Scientist: One target tyrosine, sitting on a strand, meets two heavy-chain loops of this antibody Fv. The target is an HTH hxlR-type domain-containing protein from Lentilactobacillus senioris.

Target sequence: MAVHDVNFSTYVGLEIIADKWNALILTQLTSEFIPFMELRTAIRGISTFNFLLKLEQLEELNLVASNTDYEYRLTANGQQIQRILAHIETLGRQALNHLATEVN

Starting design: VH: EVQLVESGGGLVQPGGSLRLSCAASGFTISKHAIHWVRQAPGKGLEWVASINPIFEFESYADSVKGRFTISADTSKNTAYLQMNSLRAEDTAVYYCARLPEPVQVEPGETPKKDYWGQGTLVTVSS VL: DIQMTQSPSSLSASVGDRVTITCRASQSIRSSLAWYQQKPGKAPKLLIYSDSNLASGVPSRFSGSRSGTDFTLTISSLQPEDFATYYCQQERRHLPIVTFGQGTKVEIK

In silico complex, binder last:
Amino acid sequence: MAVHDVNFSTYVGLEIIADKWNALILTQLTSEFIPFMELRTAIRGISTFNFLLKLEQLEELNLVASNTDYEYRLTANGQQIQRILAHIETLGRQALNHLATEVN
Amino acid sequence: EVQLVESGGGLVQPGGSLRLSCAASGFTISKHAIHWVRQAPGKGLEWVASINPIFEFESYADSVKGRFTISADTSKNTAYLQMNSLRAEDTAVYYCARLPEPVQVEPGETPKKDYWGQGTLVTVSS
Amino acid sequence: DIQMTQSPSSLSASVGDRVTITCRASQSIRSSLAWYQQKPGKAPKLLIYSDSNLASGVPSRFSGSRSGTDFTLTISSLQPEDFATYYCQQERRHLPIVTFGQGTKVEIK
């Protein structure tokens, strides 16, 4: 059977991690609650509307949790995605270092 | 106890302006979203505008964008709705409300509650 | 834009009847839903939040459920004080946007 696309679950995962704002939010959070403004001021270049929309989407996906004091943390699933993003960064750095060596 | 009291309604001609006030007591408005909801005579509820001071964000219904402005004065513990370029279809009772934050429900949590003012009537008529 | 469409627009029922009101979202949503009761000349009052949770002081004869984009408010045994108009409202976690249905008027037969 020829495969000309990824399955739906893999596609959803790729959409999550490929989104710059999802990646920034997920890498900024930990398992401990932090206030909204601490998170908001750490992430620049996005409108407040779109930032809130990203938070809503990440909560719906069970990657981020909030409380009634407007504080945010990673869920267990969110922590797994954060670890995956850290591995992606490492491999990306290795690839860039290799390219720099080849050019020189 | 939590209370919300609207004021500032009245009769105004089309094209006129009014400023509604929502005075809060029993809680600090700097920590909660405040909503304006209106109801024309014999009609249903229509959301108008909201302010969330935590997010520093305001939102408006399409029917009022560009004409109405929501704001808050934390020193007076009061929210405002500035209504400009009023039209006949803006005639309604205007309520302010504090609604529960829609966060994940925890087992055994105390049941949530909403808070509404008594409403203030705005009539736009020539 | 998400639109909330209630059905029926009105109904008549007898004391003791089971009453069901439906609210349909115009799009598939993951947001939860609230239900409000309003009596003539009064502000609305929260009945149900987060699809199925009873608000403070609300009798257990009220219940809420969802199936996809269809949300249901049920009154298991209608009482005389339940004569009112009922509204659904989409709950948004962060965006302070409040979307009401058109309302369902419940009249006692």

Colleague: That is Y70. Numbering runs sequentially along each chain, with H: and L: marking the binder's heavy and light chains and no prefix for the target. Every structure and outcome here is a prediction, and none rests on measured binding.

Around Y70, CDR-H2 and CDR-L3 cover a hydrophobic patch made of F36, F49, L52 and L53. The light chain also faces an acidic rim of E56, E59 and E60.

Scientist: Round 1 is H:I54V, in CDR-H2, where the isoleucine rests on Y70. What happens?

Colleague: It is predicted to be helpful, and this design becomes the template for further mutations. Valine still touches Y70, while H:N52 gains a hydrogen bond to Y70 and H:V103 reaches N67. The smaller side chain may let neighbouring residues settle closer.

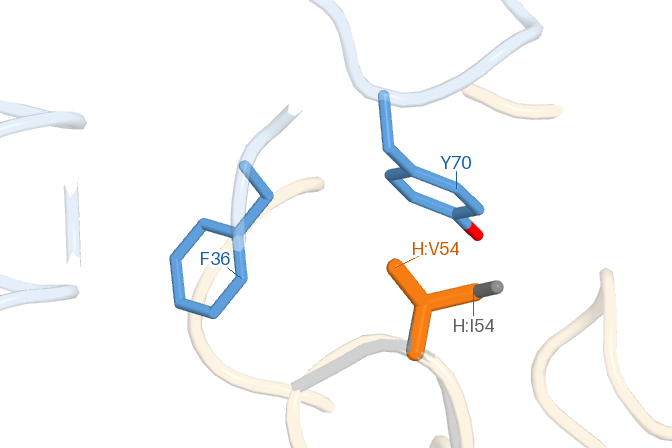
H:I54V beside F36 and Y70, with the old side chain gray, the new one orange and target residues blue. The close-ups each come from a single predicted structure, whose polar contacts are dashed; the text counts only contacts that most of the models share.

Scientist: In round 2, H:H32K replaces a CDR-H1 histidine that only grazes Y70. Does it matter?

Colleague: The swap is predicted to be harmless but brings no gain, so the template stays. Lysine brushes T68 and Y70, and H:E56 loses contact with M37. The position seems too peripheral to count for much.

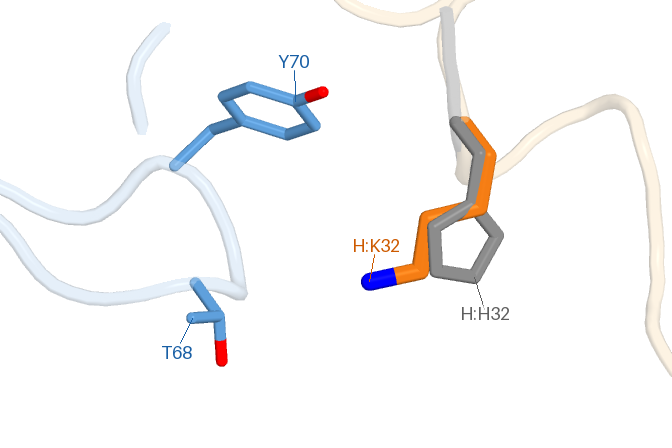
H:H32K near T68 and Y70.

Scientist: Round 3 is H:A33V/H:N52L/H:E101M. The alanine skims Y70, the asparagine hydrogen-bonds to it, and the CDR-H3 glutamate lies against it.

Colleague: Together they are predicted to be very harmful, leaving no reliable placement on the target. Losing a hydrogen bond while crowding Y70 could explain it, but no single mutation can be blamed.

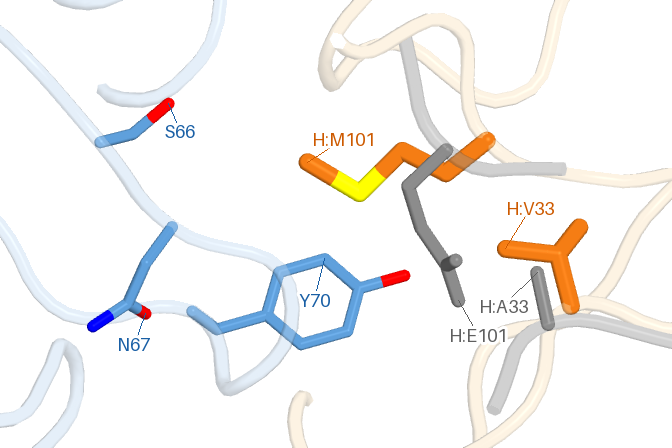
H:E101M and H:A33V with S66, N67 and Y70.

Scientist: What about H:F55V in round 4? That CDR-H2 phenylalanine contacts F36, L52 and Y70.

Colleague: It is predicted to be harmless, about level with the template, which stays. Valine reaches the same residues, suggesting that this hydrophobic contact needs no aromatic ring.

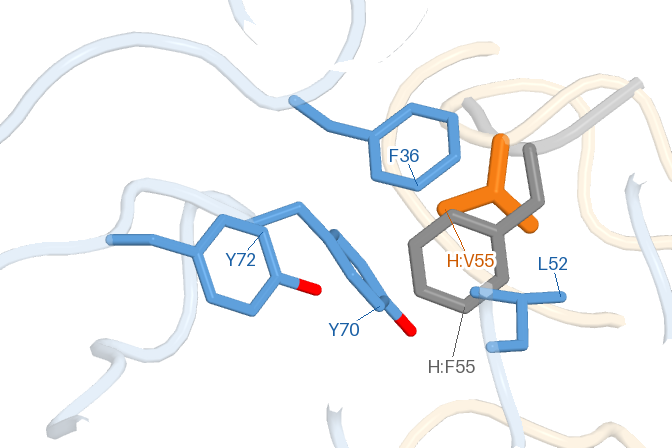
H:F55V among F36, L52, Y70 and Y72.

Scientist: Round 5 replaces the same ring with leucine, H:F55L. How does that compare?

Colleague: This too is predicted to be harmless, without displacing the template. Leucine keeps F36, L52 and Y70, though L:H94 stops packing against E59. The position apparently accepts hydrophobic side chains of several sizes.

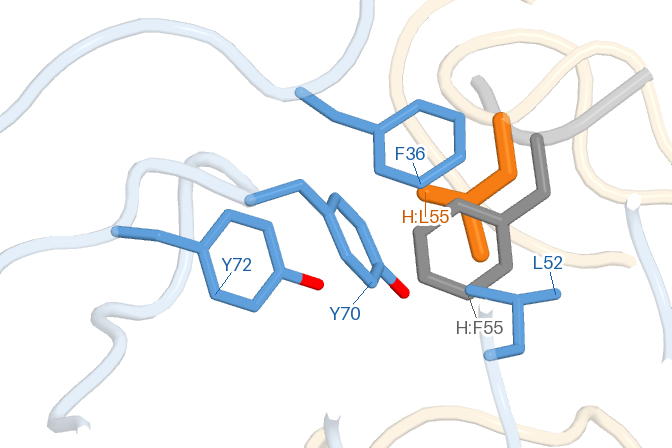
H:F55L among F36, L52, Y70 and Y72.

Scientist: Round 6 is H:V103H, at a CDR-H3 valine lying against N67 and T68.

Colleague: The mutation is predicted to be harmless, and is not carried forward. Histidine makes no lasting contact with the target, so the valine's packing probably contributes little.

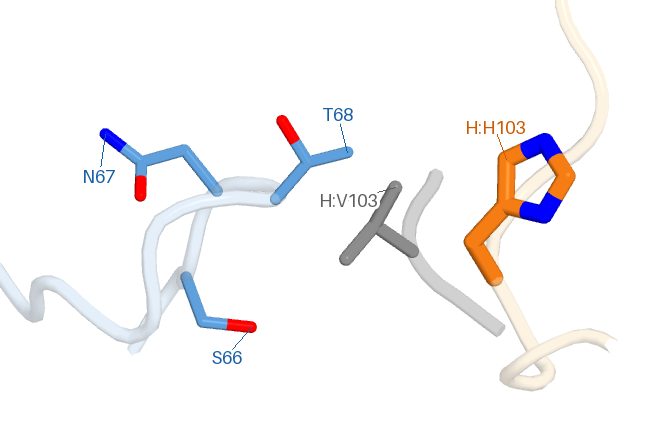
H:V103H near S66, N67 and T68.

Scientist: And L:R93K in round 7? In the template, this CDR-L3 arginine hydrogen-bonds to S66 and the N67 backbone, and leans on Y70.

Colleague: Lysine is predicted to be harmless, and the template is unchanged. It forms a salt bridge with E59 and a backbone hydrogen bond to E56. L:H94 and L:L95 also gain backbone bonds to E56, while H:V103 leaves N67. One set of polar contacts seems to compensate for the other.

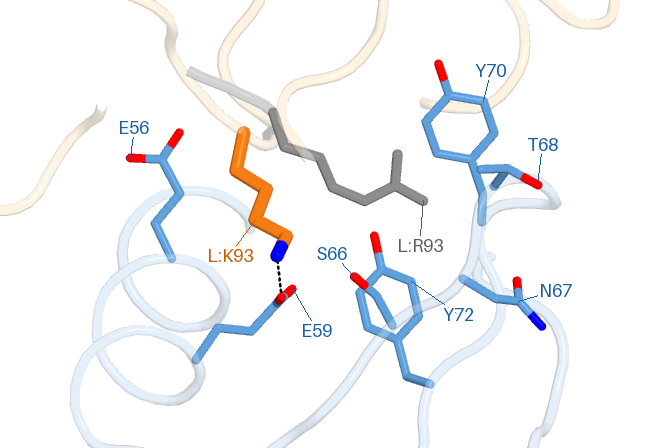
L:R93K with E56, E59, S66, N67 and Y70.

Scientist: Round 8 is L:L95G. This CDR-L3 leucine sits against helix residues F49, L52 and L53.

Colleague: That is predicted to be harmful. Glycine only grazes E56, and although L:P96 now meets F49, it probably cannot replace the leucine's cover over the hydrophobic patch.

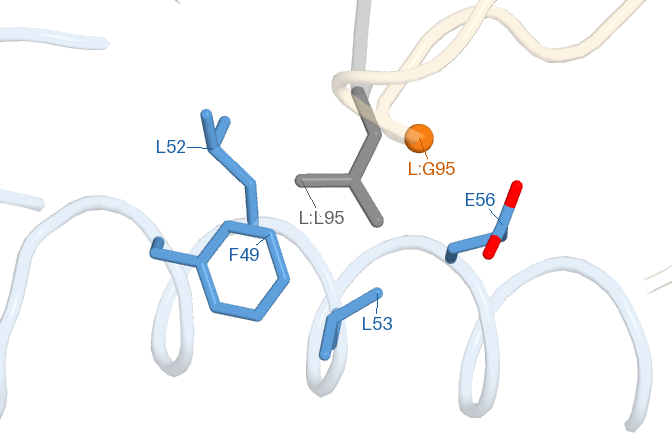
L:L95G facing F49, L52, L53 and E56.

Scientist: Round 9 combines H:F55N/H:E56P/L:R92L. H:F55 contacts F36, L52 and Y70, H:E56 touches M37, and L:R92 forms a salt bridge with the target's E56.

Colleague: The combination is predicted to be very harmful, and no dependable complex emerges. A polar amide on the hydrophobic patch, a proline constraining CDR-H2 and a lost salt bridge are all plausible causes.

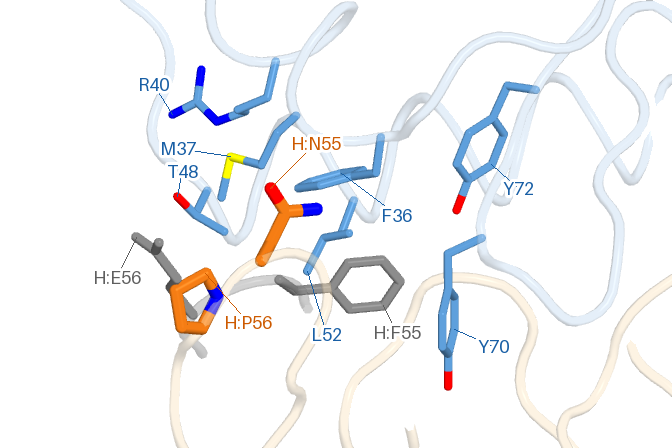
H:F55N and H:E56P, overlaid on the template's pose, near F36, M37, L52 and Y70.

Scientist: Round 10 is H:F55G/H:E56R/L:L95N, changing those same heavy-chain residues and the leucine on F49, L52 and L53.

Colleague: This set is predicted to be severely harmful, with the binder's position left uncertain. Removing hydrophobic side chains from both chains may be responsible, though the charge reversal could contribute.

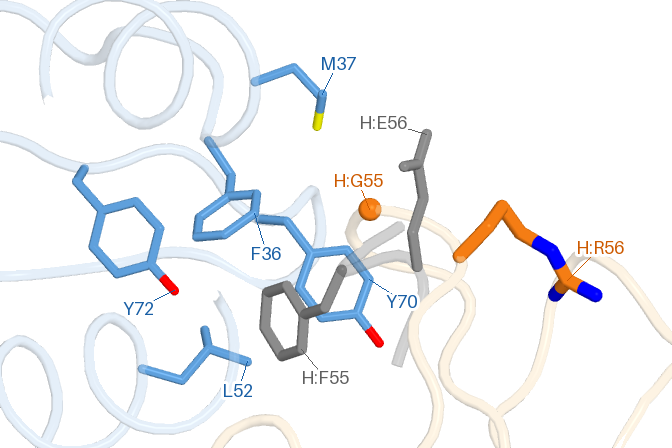
H:F55G and H:E56R with F36, M37, L52 and Y70.

Scientist: What of round 11, H:K31W/H:N52W/L:H94F? H:K31 brushes Y70 and H:N52 hydrogen-bonds to it. L:H94 nestles among L52, L55, E56, E59 and Y72, hydrogen-bonding to the latter two.

Colleague: It is predicted to be very harmful, and gives no trustworthy arrangement. The tryptophans may be too bulky near Y70, and phenylalanine cannot make the histidine's side-chain hydrogen bonds. Those effects cannot be separated here.

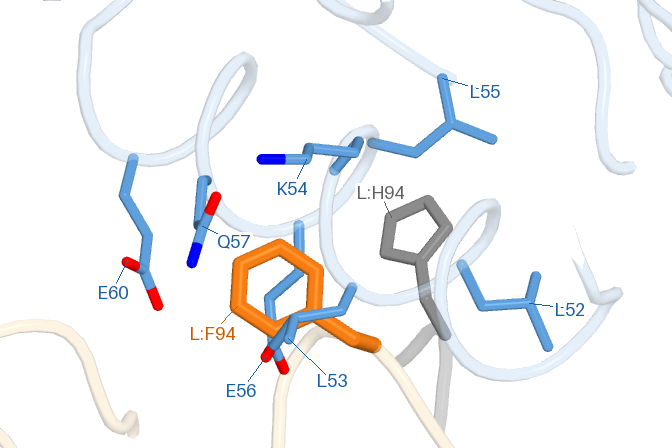
L:H94F, overlaid on the template's pose, near L52, L55 and E56.

Scientist: Round 12 is H:F57R/L:R93H/L:L95Q. H:F57, in CDR-H2, covers T48, F49 and L52. L:R93 meets S66, N67 and Y70, and L:L95 meets F49, L52 and L53.

Colleague: These are predicted to be strongly harmful, with no convincing fit to the target. A likely reason is that F49 and L52 are offered charged or polar groups in place of two hydrophobic partners, though the histidine may share the blame.

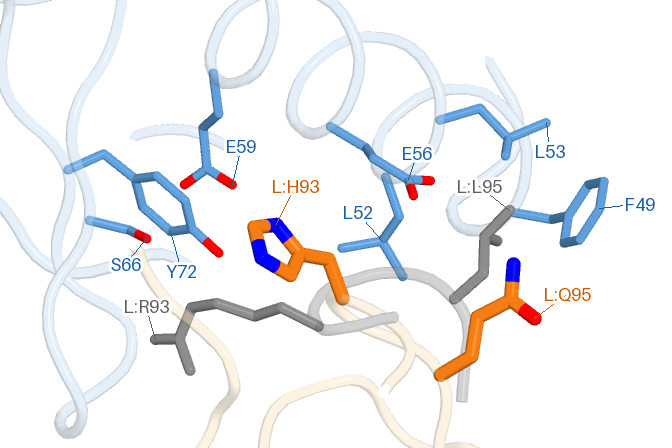
L:R93H and L:L95Q with F49, L52, L53, E56 and E59.

Scientist: Round 14 mutates L:R93 alone, the arginine reaching S66, N67 and Y70, as L:R93P. Or rather, that is round 13. How does proline fare?

Colleague: It is predicted to be harmful. Proline merely rests against E56, and L:H94 loses its packing on E59. Since lysine is tolerated, the position may need a long, positive hydrogen-bond donor, or a backbone free of proline's constraint.

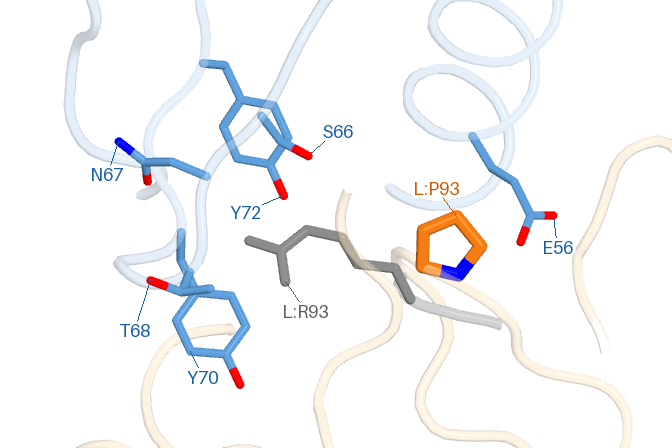
L:R93P near E56, S66, N67 and Y70.

Scientist: Round 14 is L:L95E, again at the leucine on F49, L52 and L53.

Colleague: On its own, this is predicted to be very harmful. Glutamate finds no stable contact, H:F57 loses T48 and F49, and H:E56 loses M37. New contacts with T68 and a salt bridge from L:R30 to E60 do not compensate. A negative charge on a hydrophobic patch, beside acidic E56, probably costs more than the gap glycine leaves.

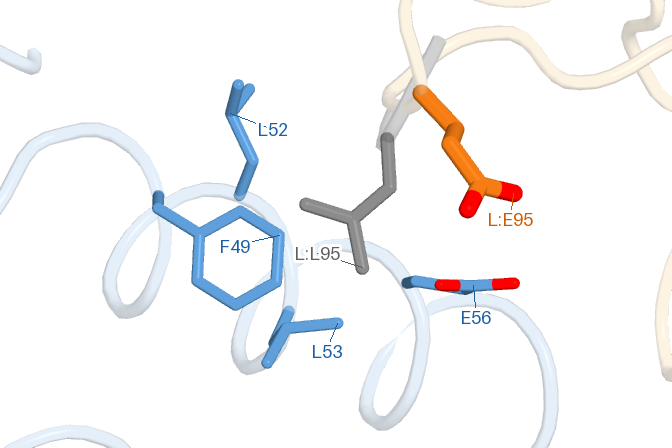
L:L95E facing F49, L52, L53 and E56.

Scientist: In round 15, H:F57S/L:R30K/L:R92E changes the ring on T48, F49 and L52, the CDR-L1 arginine against E60, and the arginine paired with E56.

Colleague: The trio is predicted to be severely harmful, and the binder cannot be placed with confidence. Serine may leave the patch uncovered and glutamate may repel E56, but neither mutation is tested alone.

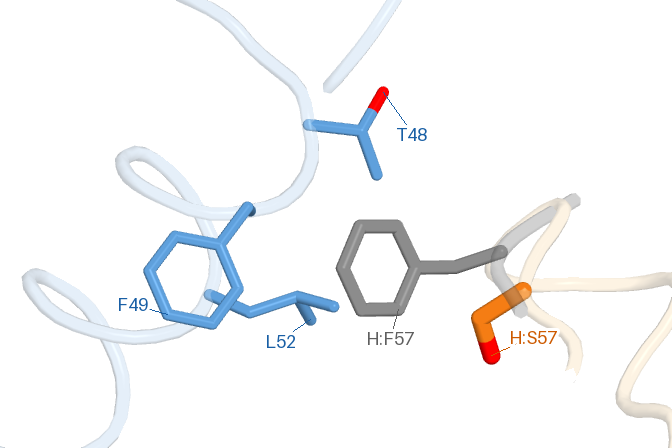
H:F57S beside T48, F49 and L52.

Scientist: Round 16 is H:F55V/H:Q104S/H:P111E. The phenylalanine contacts F36, L52 and Y70, while neither CDR-H3 residue touches the target consistently.

Colleague: This is predicted to be helpful, and it becomes the template. H:V55 keeps the ring's partners. H:S104 hydrogen-bonds to E59 and the S66 backbone, using both its side chain and its backbone, and rests on A65. Next door, H:V105 pairs backbones with S66 and touches F33. H:E111 makes no lasting contact. Elsewhere, H:F57 loses L52, and L:H94 loses L52 and L55.

The small serine may let CDR-H3 lie along the target's strand. H:F55V alone changes little, which points toward the CDR-H3 mutations, but neither is isolated.

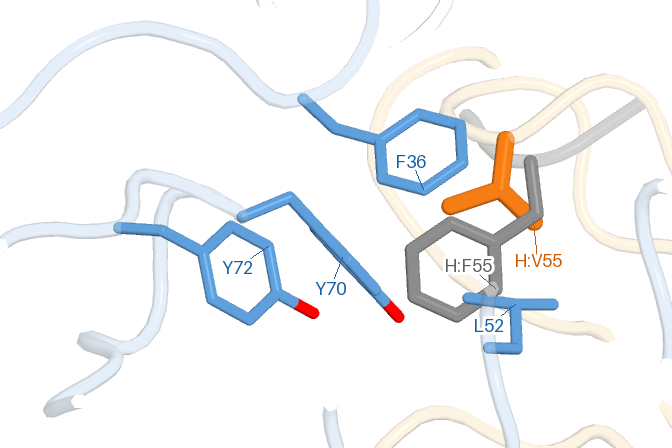
H:F55V with F36, L52, Y70 and Y72.

Scientist: Round 17 is H:N52H/H:S104G/L:L95T. H:N52 bonds to Y70, H:S104 engages E59, A65 and S66, and L:L95 now touches E56 as well as F49, L52 and L53.

Colleague: Against the new template, it is predicted to be very harmful, with no credible docking. Glycine lacks the serine hydroxyl, threonine offers less hydrophobic surface, and histidine may fit poorly at Y70. Any of these could matter.

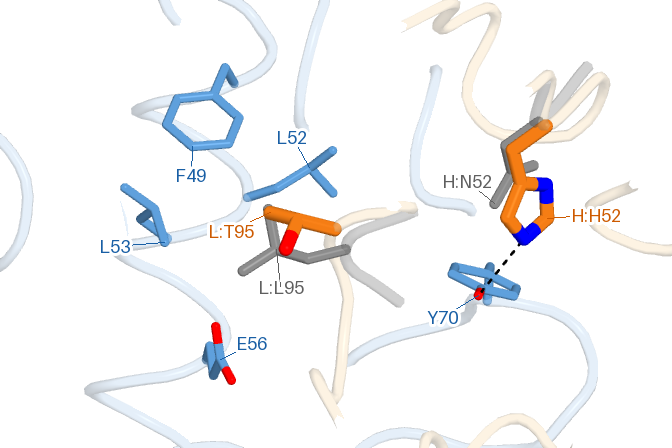
L:L95T and H:N52H with F49, L52, L53, E56 and Y70.

Scientist: Which design comes out best overall?

Colleague: The one from round 16, carrying H:I54V/H:F55V/H:Q104S/H:P111E. It is predicted to be far better than the start, with moderate confidence in the modelled interface.

Final design: VH: EVQLVESGGGLVQPGGSLRLSCAASGFTISKHAIHWVRQAPGKGLEWVASINPVVEFESYADSVKGRFTISADTSKNTAYLQMNSLRAEDTAVYYCARLPEPVSVEPGETEKKDYWGQGTLVTVSS VL: DIQMTQSPSSLSASVGDRVTITCRASQSIRSSLAWYQQKPGKAPKLLIYSDSNLASGVPSRFSGSRSGTDFTLTISSLQPEDFATYYCQQERRHLPIVTFGQGTKVEIK

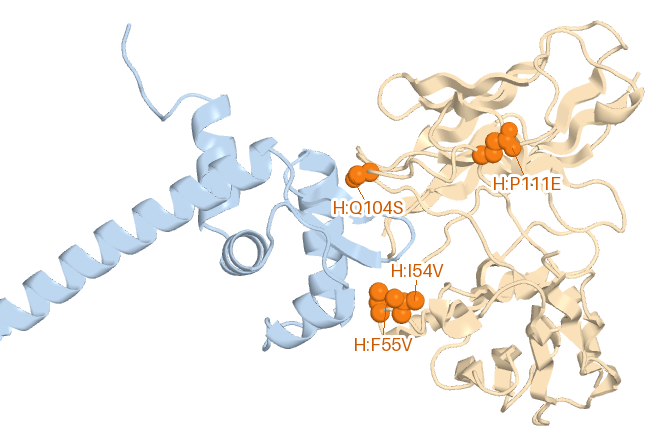
The whole final complex, with the target pale blue, the binder pale orange and side chains that differ from the start as orange spheres.

Scientist: So what does this target want from a binder?

Colleague: The predictions favor hydrophobic cover over its helical patch. Leucine at L:95 has the clearest support, H:55 accepts phenylalanine, leucine or valine, and the case for phenylalanine at H:57 rests on its contacts and on combined mutations. Around Y70, they favor valine at H:54, with hydrogen bonds from H:N52 and H:E101. Along the strand, the best design uses a small polar residue at H:104 and backbone pairing with S66. At the acidic rim, it keeps positive side chains at L:92 and L:93, while L:H94 hydrogen-bonds to Y72.

They argue against glycine or, especially, glutamate at L:95, and against proline at L:93. Less certainly, because those mutations come in groups, they also disfavor polar residues at H:55 or H:57, bulkier ones at H:52, and losing the positive charge that faces the target's E56.